Substitutions in a nanobody directed at a PAS domain-containing protein

The target is a PAS domain-containing protein from Alphaproteobacteria, possibly represented here by a single domain.

Target sequence: MSLKRSFRAELELSQSVIDSLPEAVAVFSPAGRLVVSNNAYAALWGSDPSTMLGEMFLSEASRDWQDQCTPSPVWDDLRDFATRRHDRAEWTVDLTLLDGRGLRCRVTPLAGGATLCAFSVQGAALPADDAAQAVRAH

Starting nanobody (VHH) sequence: QVQLVEYGGGSVQAGGYLRLSCVASGSTLGISTMGWYRQAPGKERELVASITYSGRAYYADSVKGRFTISRDNAKNTVYLQMNSLKPEDTAVYYCAARPIGNAEWNYWGQGTQVTVSS

Co-folded model of the target and the binder:
């Protein structure tokens, strides 16, 4: 059994675990290049980075996310945070998708200066008419 | 959780200069943007300048070309260099900070008086 086969099996298992998670996950290198994403990410944002030609950067990805949400300063803050070399601590923010669903964004600094962005849809999705009323119910 | 303390206010003649500083302490890792507001007697508080962690600066039109904002992240300090001061710049200057992801300026200093004599 070669070490190369064991290493590959571990990478495939790790990706399989990430793809099983309900959170939409994106990981960016210190240079801002997308290096990890999962199935929930593609389902949430409507694009699959694994099928794209070329590289995706946080500046492009966050613009696409921003265009699907109500206005928020989070996107400028995220782009600024991702370039920090120091003073990095985990933070969260609640956002609203244009379709009325709530979205929690969690930004976590990772080893080596990488940045994890994780998105969780808040609550169960409702039919479009009921989603707007559910936001006001509270 | 974040405390802001302003320094450097005072009196100066028109055409002069002052340099304000604001030191942040406490939970400063959660700060996105720092900046300066001012309020003259009988007037609304107005944003003068702001600066992001990465150093992108914004200025009110009334101060462009005369004021420079800068930030030292290692010291959690923001500076306002005020040149070519005019009597109209007389106000209490407040340091403010905005948490990451928040639209509101949640942290405020107590303010420092700037007085510009003709």
């Amino acid at each position: 059994m070669s070490l190369k086969r064991s290493f590959r099996a571990e990478l495939e298992l790790s990706q399989s675990v990430i793809d099983s998670l309900p959170e939409a996950v994106a990981v960016f290198s210190p240079a801002g290049r997308l290096v990890v994403s999962n199935n929930a990410y593609a389902a949430l944002w409507g694009s699959d980075p694994s099928t794209m030609l070329g590289e995706m950067f946080l500046s492009e990805a966050s613009r696409d996310w921003q265009d699907q949400c109500t206005p928020s300063p989070v996107w400028d803050d995220l782009r600024d945070f991702a370039t920090r070399r120091h003073d990095r601590a985990e933070w969260t923010v609640d956002l609203t998708l244009l379709d009325g669903r709530g979205l929690r964004c969690r930004v976590t600094p990772l080893a080596g200066g990488a940045t994890l962005c994780a998105f969780s849809v808040q609550g169960a999705a409702l039919p479009a008419d009921d989603a707007a009323q559910a936001v006001r119910a509270h | 959780q974040v405390q802001l303390v302003e320094y450097g206010g005072g009196s100066v003649q028109a055409g002069g200069y002052l340099r304000l500083s604001c030191v942040a302490s406490g939970s400063t890792l959660g700060i996105s943007t720092m900046g300066w507001y001012r309020q003259a007697p009988g007037k609304e508080r107005e944003l003068v300048a702001s600066i992001t962690y990465s150093g992108r600066a914004y200025y009110a039109d009334s101060v462009k070309g005369r004021f420079t904002i800068s930030r030292d992240n290692a010291k959690n300090t923001v500076y306002l260099q005020m040149n070519s001061l005019k009597p109209e710049d007389t106000a209490v200057y407040y340091c403010a900070a905005r948490p990451i992801g928040n639209a509101e300026w949640n942290y405020w200093g107590q303010g420092t008086q700037v007085t510009v004599s003709s």

The site on the target comprises helical residues, including Pro73, Asp77, Asp80 and Phe81, a loop bearing Arg84, His86, Asp87 and Ala89, and a strand running from Trp91 to Val93. Numbering is sequential along each chain and follows no antibody scheme. All structures and binding outcomes described here are computed predictions, and none comes from an assay. Each step modifies the running best, initially the starting nanobody, and is compared with it.

The first step combines Leu29→Gly and Ser32→Thr in the binder's CDR1, where Leu29 rests against target Asp87 and Ala89 and Ser32 hydrogen-bonds to Asp77. The result is a predicted loss. Gly29 makes backbone hydrogen bonds to Arg84 and Asp87, but Thr32 merely touches Asp77, binder Tyr53 loses Asp87, and binder Ser54 loses its backbone bond to Asp80. Either substitution could be responsible.

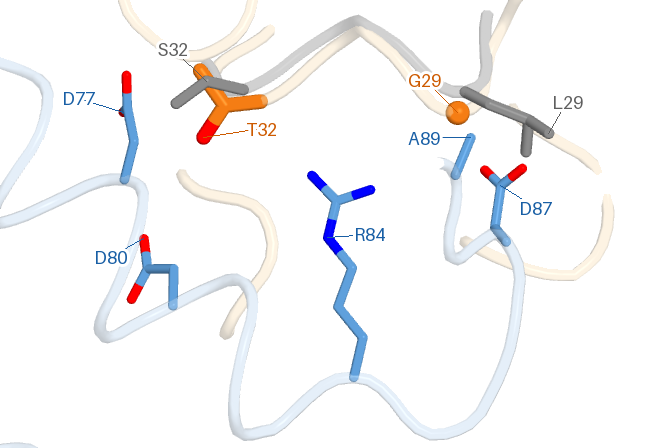
Leu29→Gly and Ser32→Thr, with old side chains in gray, new in orange, and target residues including Asp77, Arg84 and Asp87 in blue. Each close-up shows one of several predicted models, with close polar atoms joined by dashes; the text goes by what most predictions agree on, which may be fewer bonds.

Tyr53→Arg replaces a CDR2 ring that lies against target Arg84 and Asp87 and hydrogen-bonds to the latter. It is predicted to be severely damaging. No reliable binding arrangement emerges, plausibly because a positive charge is unwelcome beside Arg84.

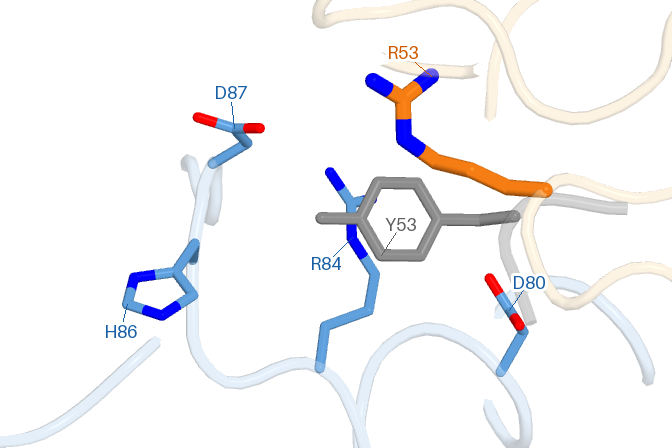
Tyr53→Arg with target Asp80, Arg84, His86 and Asp87.

Leu29→Ile alters the contact with target Asp87 and Ala89, while Arg98→His replaces the CDR3 residue that forms a salt bridge with Asp77. Together they bring a large predicted loss. The binder cannot be placed with confidence; histidine, shorter and mostly neutral, probably cannot sustain the bridge, although its effect is not isolated.

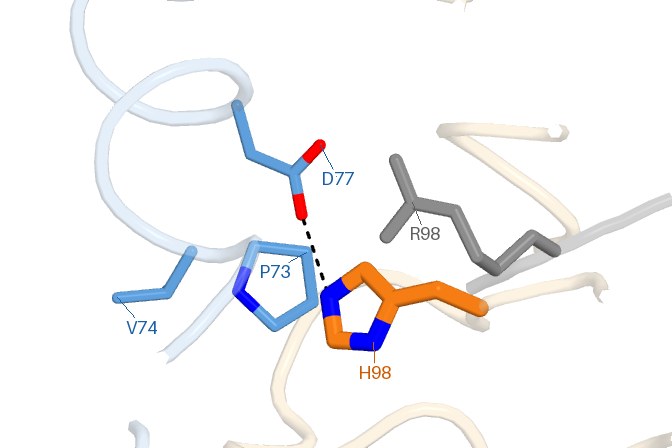
Arg98→His with target Pro73, Val74 and Asp77.

Gly101→Thr adds a side chain where the CDR3 backbone hydrogen-bonds to target Asp77. The predicted loss is large, and the pose becomes uncertain. Glycine may permit a close approach or a backbone conformation that branched threonine resists.

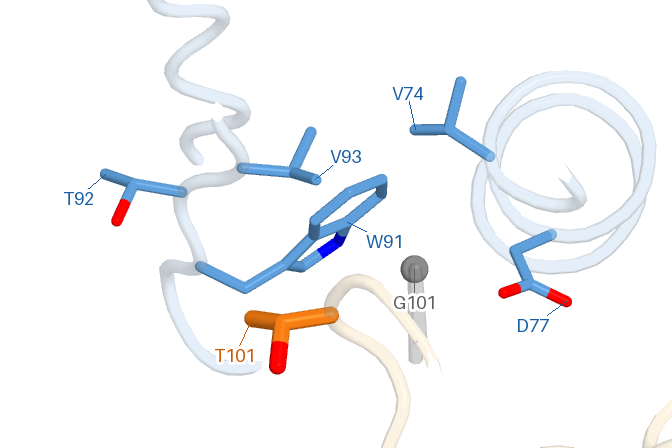
Gly101→Thr, laid onto the earlier pose, with target Val74, Asp77 and Trp91.

Leu29→Ser puts a small polar residue in place of the leucine touching target Asp87 and Ala89. This is predicted to be advantageous and enters the running best. Ser29 still meets Asp87 and adds a backbone hydrogen bond to Arg84, suggesting that a smaller residue lets CDR1 settle against this charged loop.

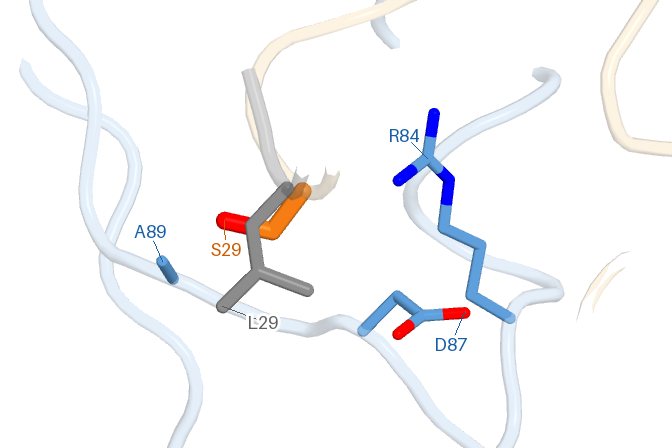
Leu29→Ser with target Arg84, Asp87 and Ala89.

Ser32→Leu exchanges the hydroxyl bonded to target Asp77 for a larger hydrophobic group. A large predicted loss follows. The binder shifts, Leu32 finds no lasting contact, and Tyr53 parts from target Asp87, as though leucine cannot fit in the original orientation.

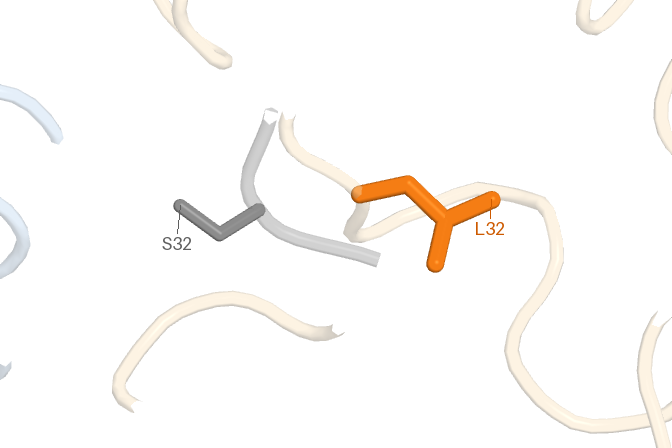
Ser32→Leu, with the old binder laid onto the new pose and no target residue near enough to draw.

Tyr53→Val and Gly101→Asn change both the ring against target Arg84 and Asp87 and the glycine bonded to Asp77. The pair is predicted to be highly damaging and yields no dependable pose. Removal of the ring, crowding at position 101, or both could account for this.

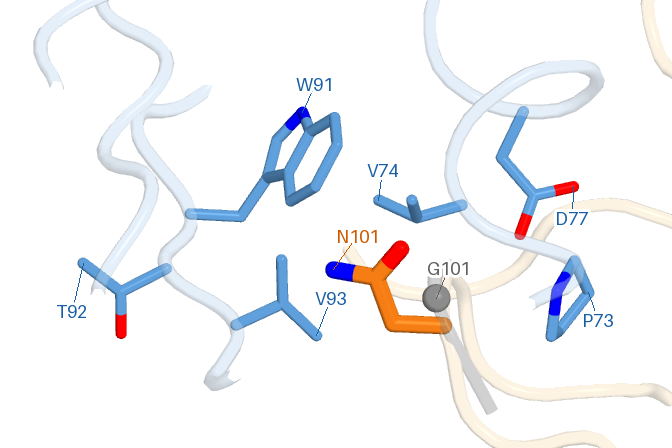
Gly101→Asn, laid onto the earlier pose, with target Pro73, Asp77 and Trp91.

Ser32→Asp and Ser54→Gly replace serines that hydrogen-bond to target Asp77 and Asp80, respectively. This step gives a large predicted loss, with no convincing placement of the binder. Asp32 may be repelled by Asp77, and Gly54 has no hydroxyl to offer Asp80, but these effects cannot be separated.

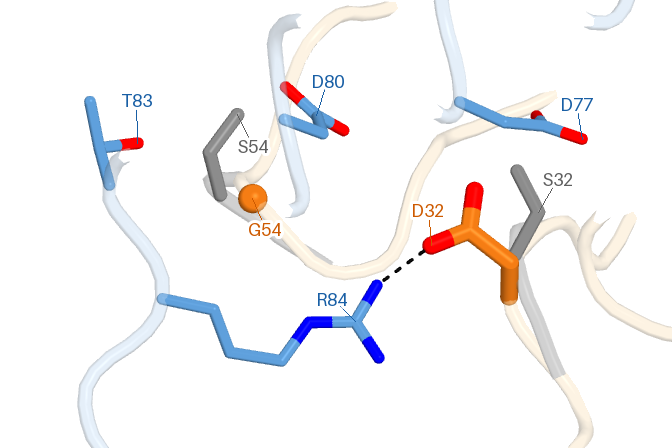
Ser32→Asp and Ser54→Gly with target Asp77, Asp80 and Arg84.

Ser54→Ile changes only the CDR2 serine, whose backbone and side chain both bond to target Asp80. It is predicted to be damaging. Ile54 leans on Asp80 without hydrogen bonding, and binder Ile100 gains contact with Phe81. The added packing apparently does not compensate for the lost polar interactions.

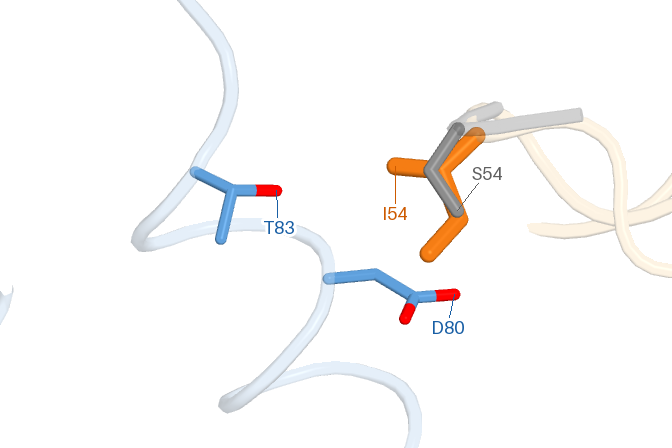
Ser54→Ile with target Asp80 and Thr83.

Ser32→Thr, now on its own, adds a methyl group to the residue hydrogen-bonded to target Asp77. The outcome is a predicted loss. Thr32 keeps the bond and also presses against Asp77, so the contacts alone do not explain the result; space here may be tight.

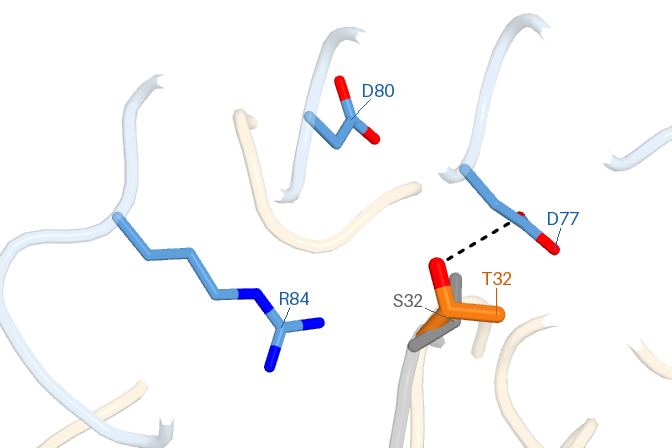
Ser32→Thr with target Asp77, Asp80 and Arg84.

Thr52→His and Tyr53→Gln alter CDR2 neighbors, one grazing target Asp80 and the other engaging Arg84 and Asp87. The combination is predicted to be damaging. In a shifted pose, His52 touches Asp76 and Asp80 and hydrogen-bonds to Asp77, Gln53 bonds to Asp80, and binder Arg56 forms a salt bridge with Asp76. However, binder Ser29 and Ile31 lose their hold on the target loop, which seems to outweigh these additions.

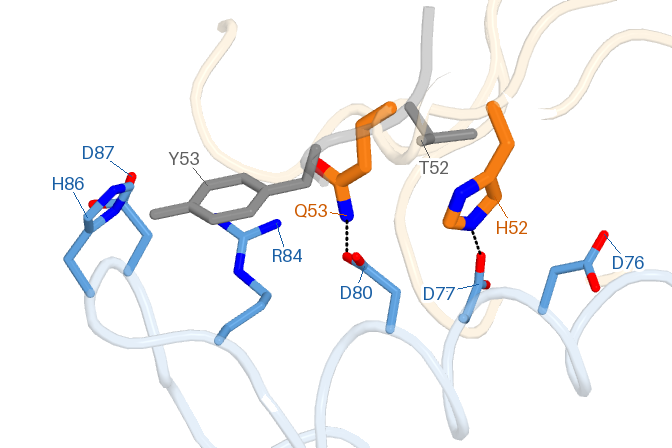
Thr52→His and Tyr53→Gln with target Asp76, Asp77, Asp80, Arg84 and Asp87.

Tyr53→Gln alone removes the ring from target Arg84 and Asp87 while leaving Thr52 intact. Here the predicted loss is large. Gln53 touches Arg84 and makes backbone bonds to it and Asp80, and Thr52 also bonds to Asp80, yet the Asp87 contacts and the CDR1 backbone bonds to Arg84 disappear. Tyrosine therefore seems to support the neighboring binder loop as well.

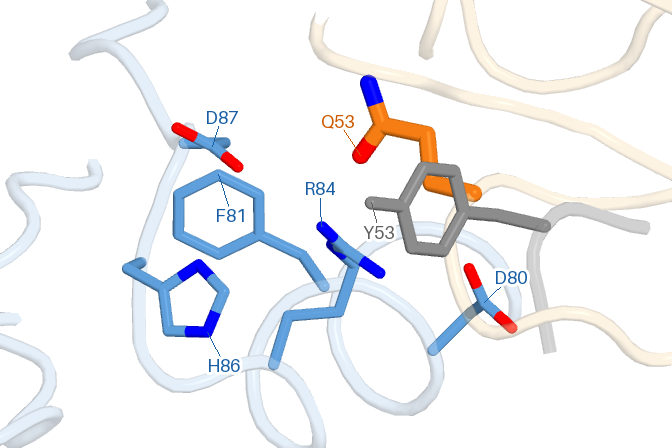
Tyr53→Gln with target Asp80, Arg84 and Asp87.

Ser32→Ala removes the hydroxyl that bonds to target Asp77. It brings a predicted gain and joins Ser29 in the running best. Ala32 simply rests against Asp77. Considered alongside threonine and leucine, this suggests that small size matters more here than the hydrogen bond.

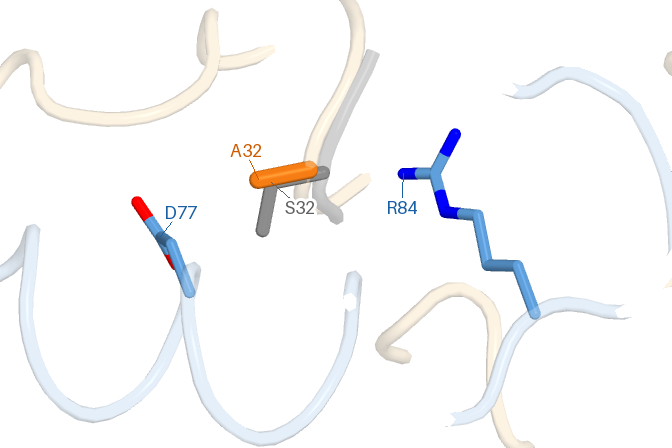
Ser32→Ala with target Asp77 and Arg84.

Thr52→His is next paired with Tyr53→Trp, changing the marginal contact with target Asp80 and the ring on Arg84 and Asp87. These substitutions are predicted to be severely damaging. His52 again engages Asp76, Asp77 and Asp80, but Trp53 meets only Arg84, and the backbone bonds of binder Ile31 and Ser54 are lost. An aromatic ring alone may be insufficient, although His52 could share the blame.

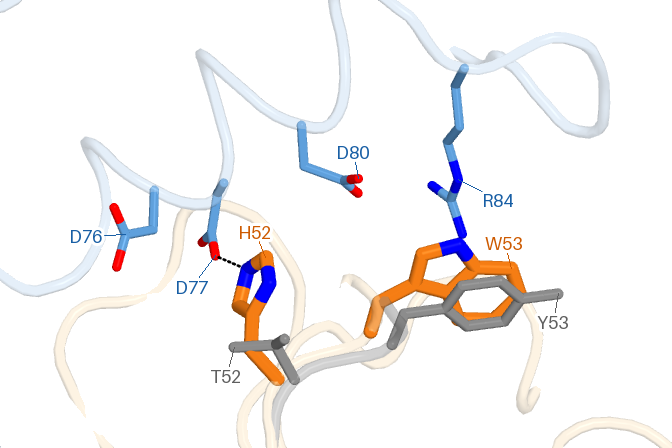
Thr52→His and Tyr53→Trp, with the old binder laid onto the new pose, beside target Asp76, Asp77, Asp80 and Arg84.

Ile100→Leu and Asn102→His modify CDR3, where Ile100 now lies against target Trp91 and Asn102 only brushes Pro73 and Asp77. The pair gives a predicted gain, and both are carried forward. Leu100 reaches Asp77, Phe81 and Trp91, His102 remains peripheral, and binder Ala32 loses contact with Asp77. A better fit against the aromatic residues is a plausible cause, but neither substitution is tested alone.

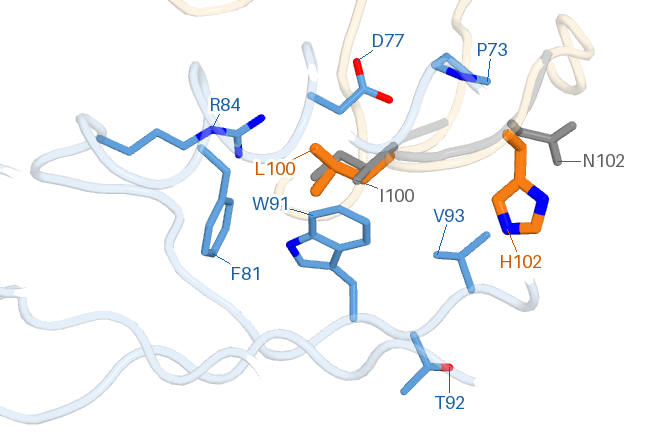
Ile100→Leu and Asn102→His with target Pro73, Asp77, Phe81, Trp91 and Thr92.

Tyr53→Arg is then combined with the reversion Leu100→Ile. At this point Tyr53 touches target Arg84 and Asp87 and hydrogen-bonds to Asp87 and the His86 backbone, while Leu100 meets Asp77, Phe81 and Trp91. The result is a large predicted loss. Ile100 retains those partners, but Arg53 sits against the like-charged Arg84, the binder moves, and Ile31 loses its backbone bond. Arginine is the likelier cause, given its earlier effect alone.

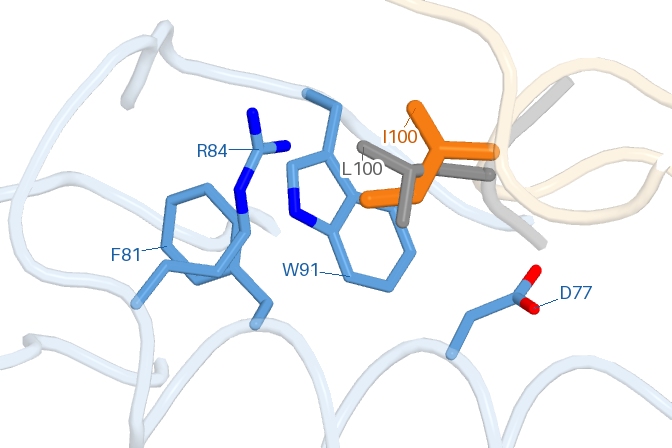
Leu100→Ile with target Asp77, Phe81, Arg84 and Trp91.

The best design overall carries Leu29→Ser, Ser32→Ala, Ile100→Leu and Asn102→His. It shows a large predicted gain over the start, and its interface is modelled with confidence.

Final sequence: QVQLVEYGGGSVQAGGYLRLSCVASGSTSGIATMGWYRQAPGKERELVASITYSGRAYYADSVKGRFTISRDNAKNTVYLQMNSLKPEDTAVYYCAARPLGHAEWNYWGQGTQVTVSS

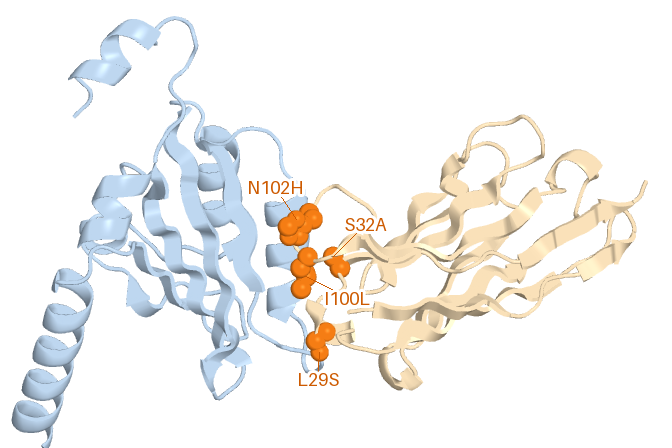
The final complex, with the target in pale blue, the binder in pale orange, and side chains that differ from the start as orange spheres.

The predictions favor a binder that holds the target's charged loop and acidic helix together. On the loop, they favor tyrosine at binder position 53, lying against Arg84 and bonding to His86 and Asp87, with backbone bonds to Arg84 from a small Ser29 and from Ile31. On the helix, they favor a serine hydroxyl at position 54 for Asp80, glycine at 101 for Asp77, and a side chain as small as alanine at 32. Less directly, they support a positive Arg98 opposite Asp77 and a hydrophobic Leu100 against Phe81 and Trp91, accompanied by His102. They disfavor added bulk at 32 or 101, a hydrophobic replacement at 54, positive charge beside target Arg84, and new helix contacts made at the expense of the loop.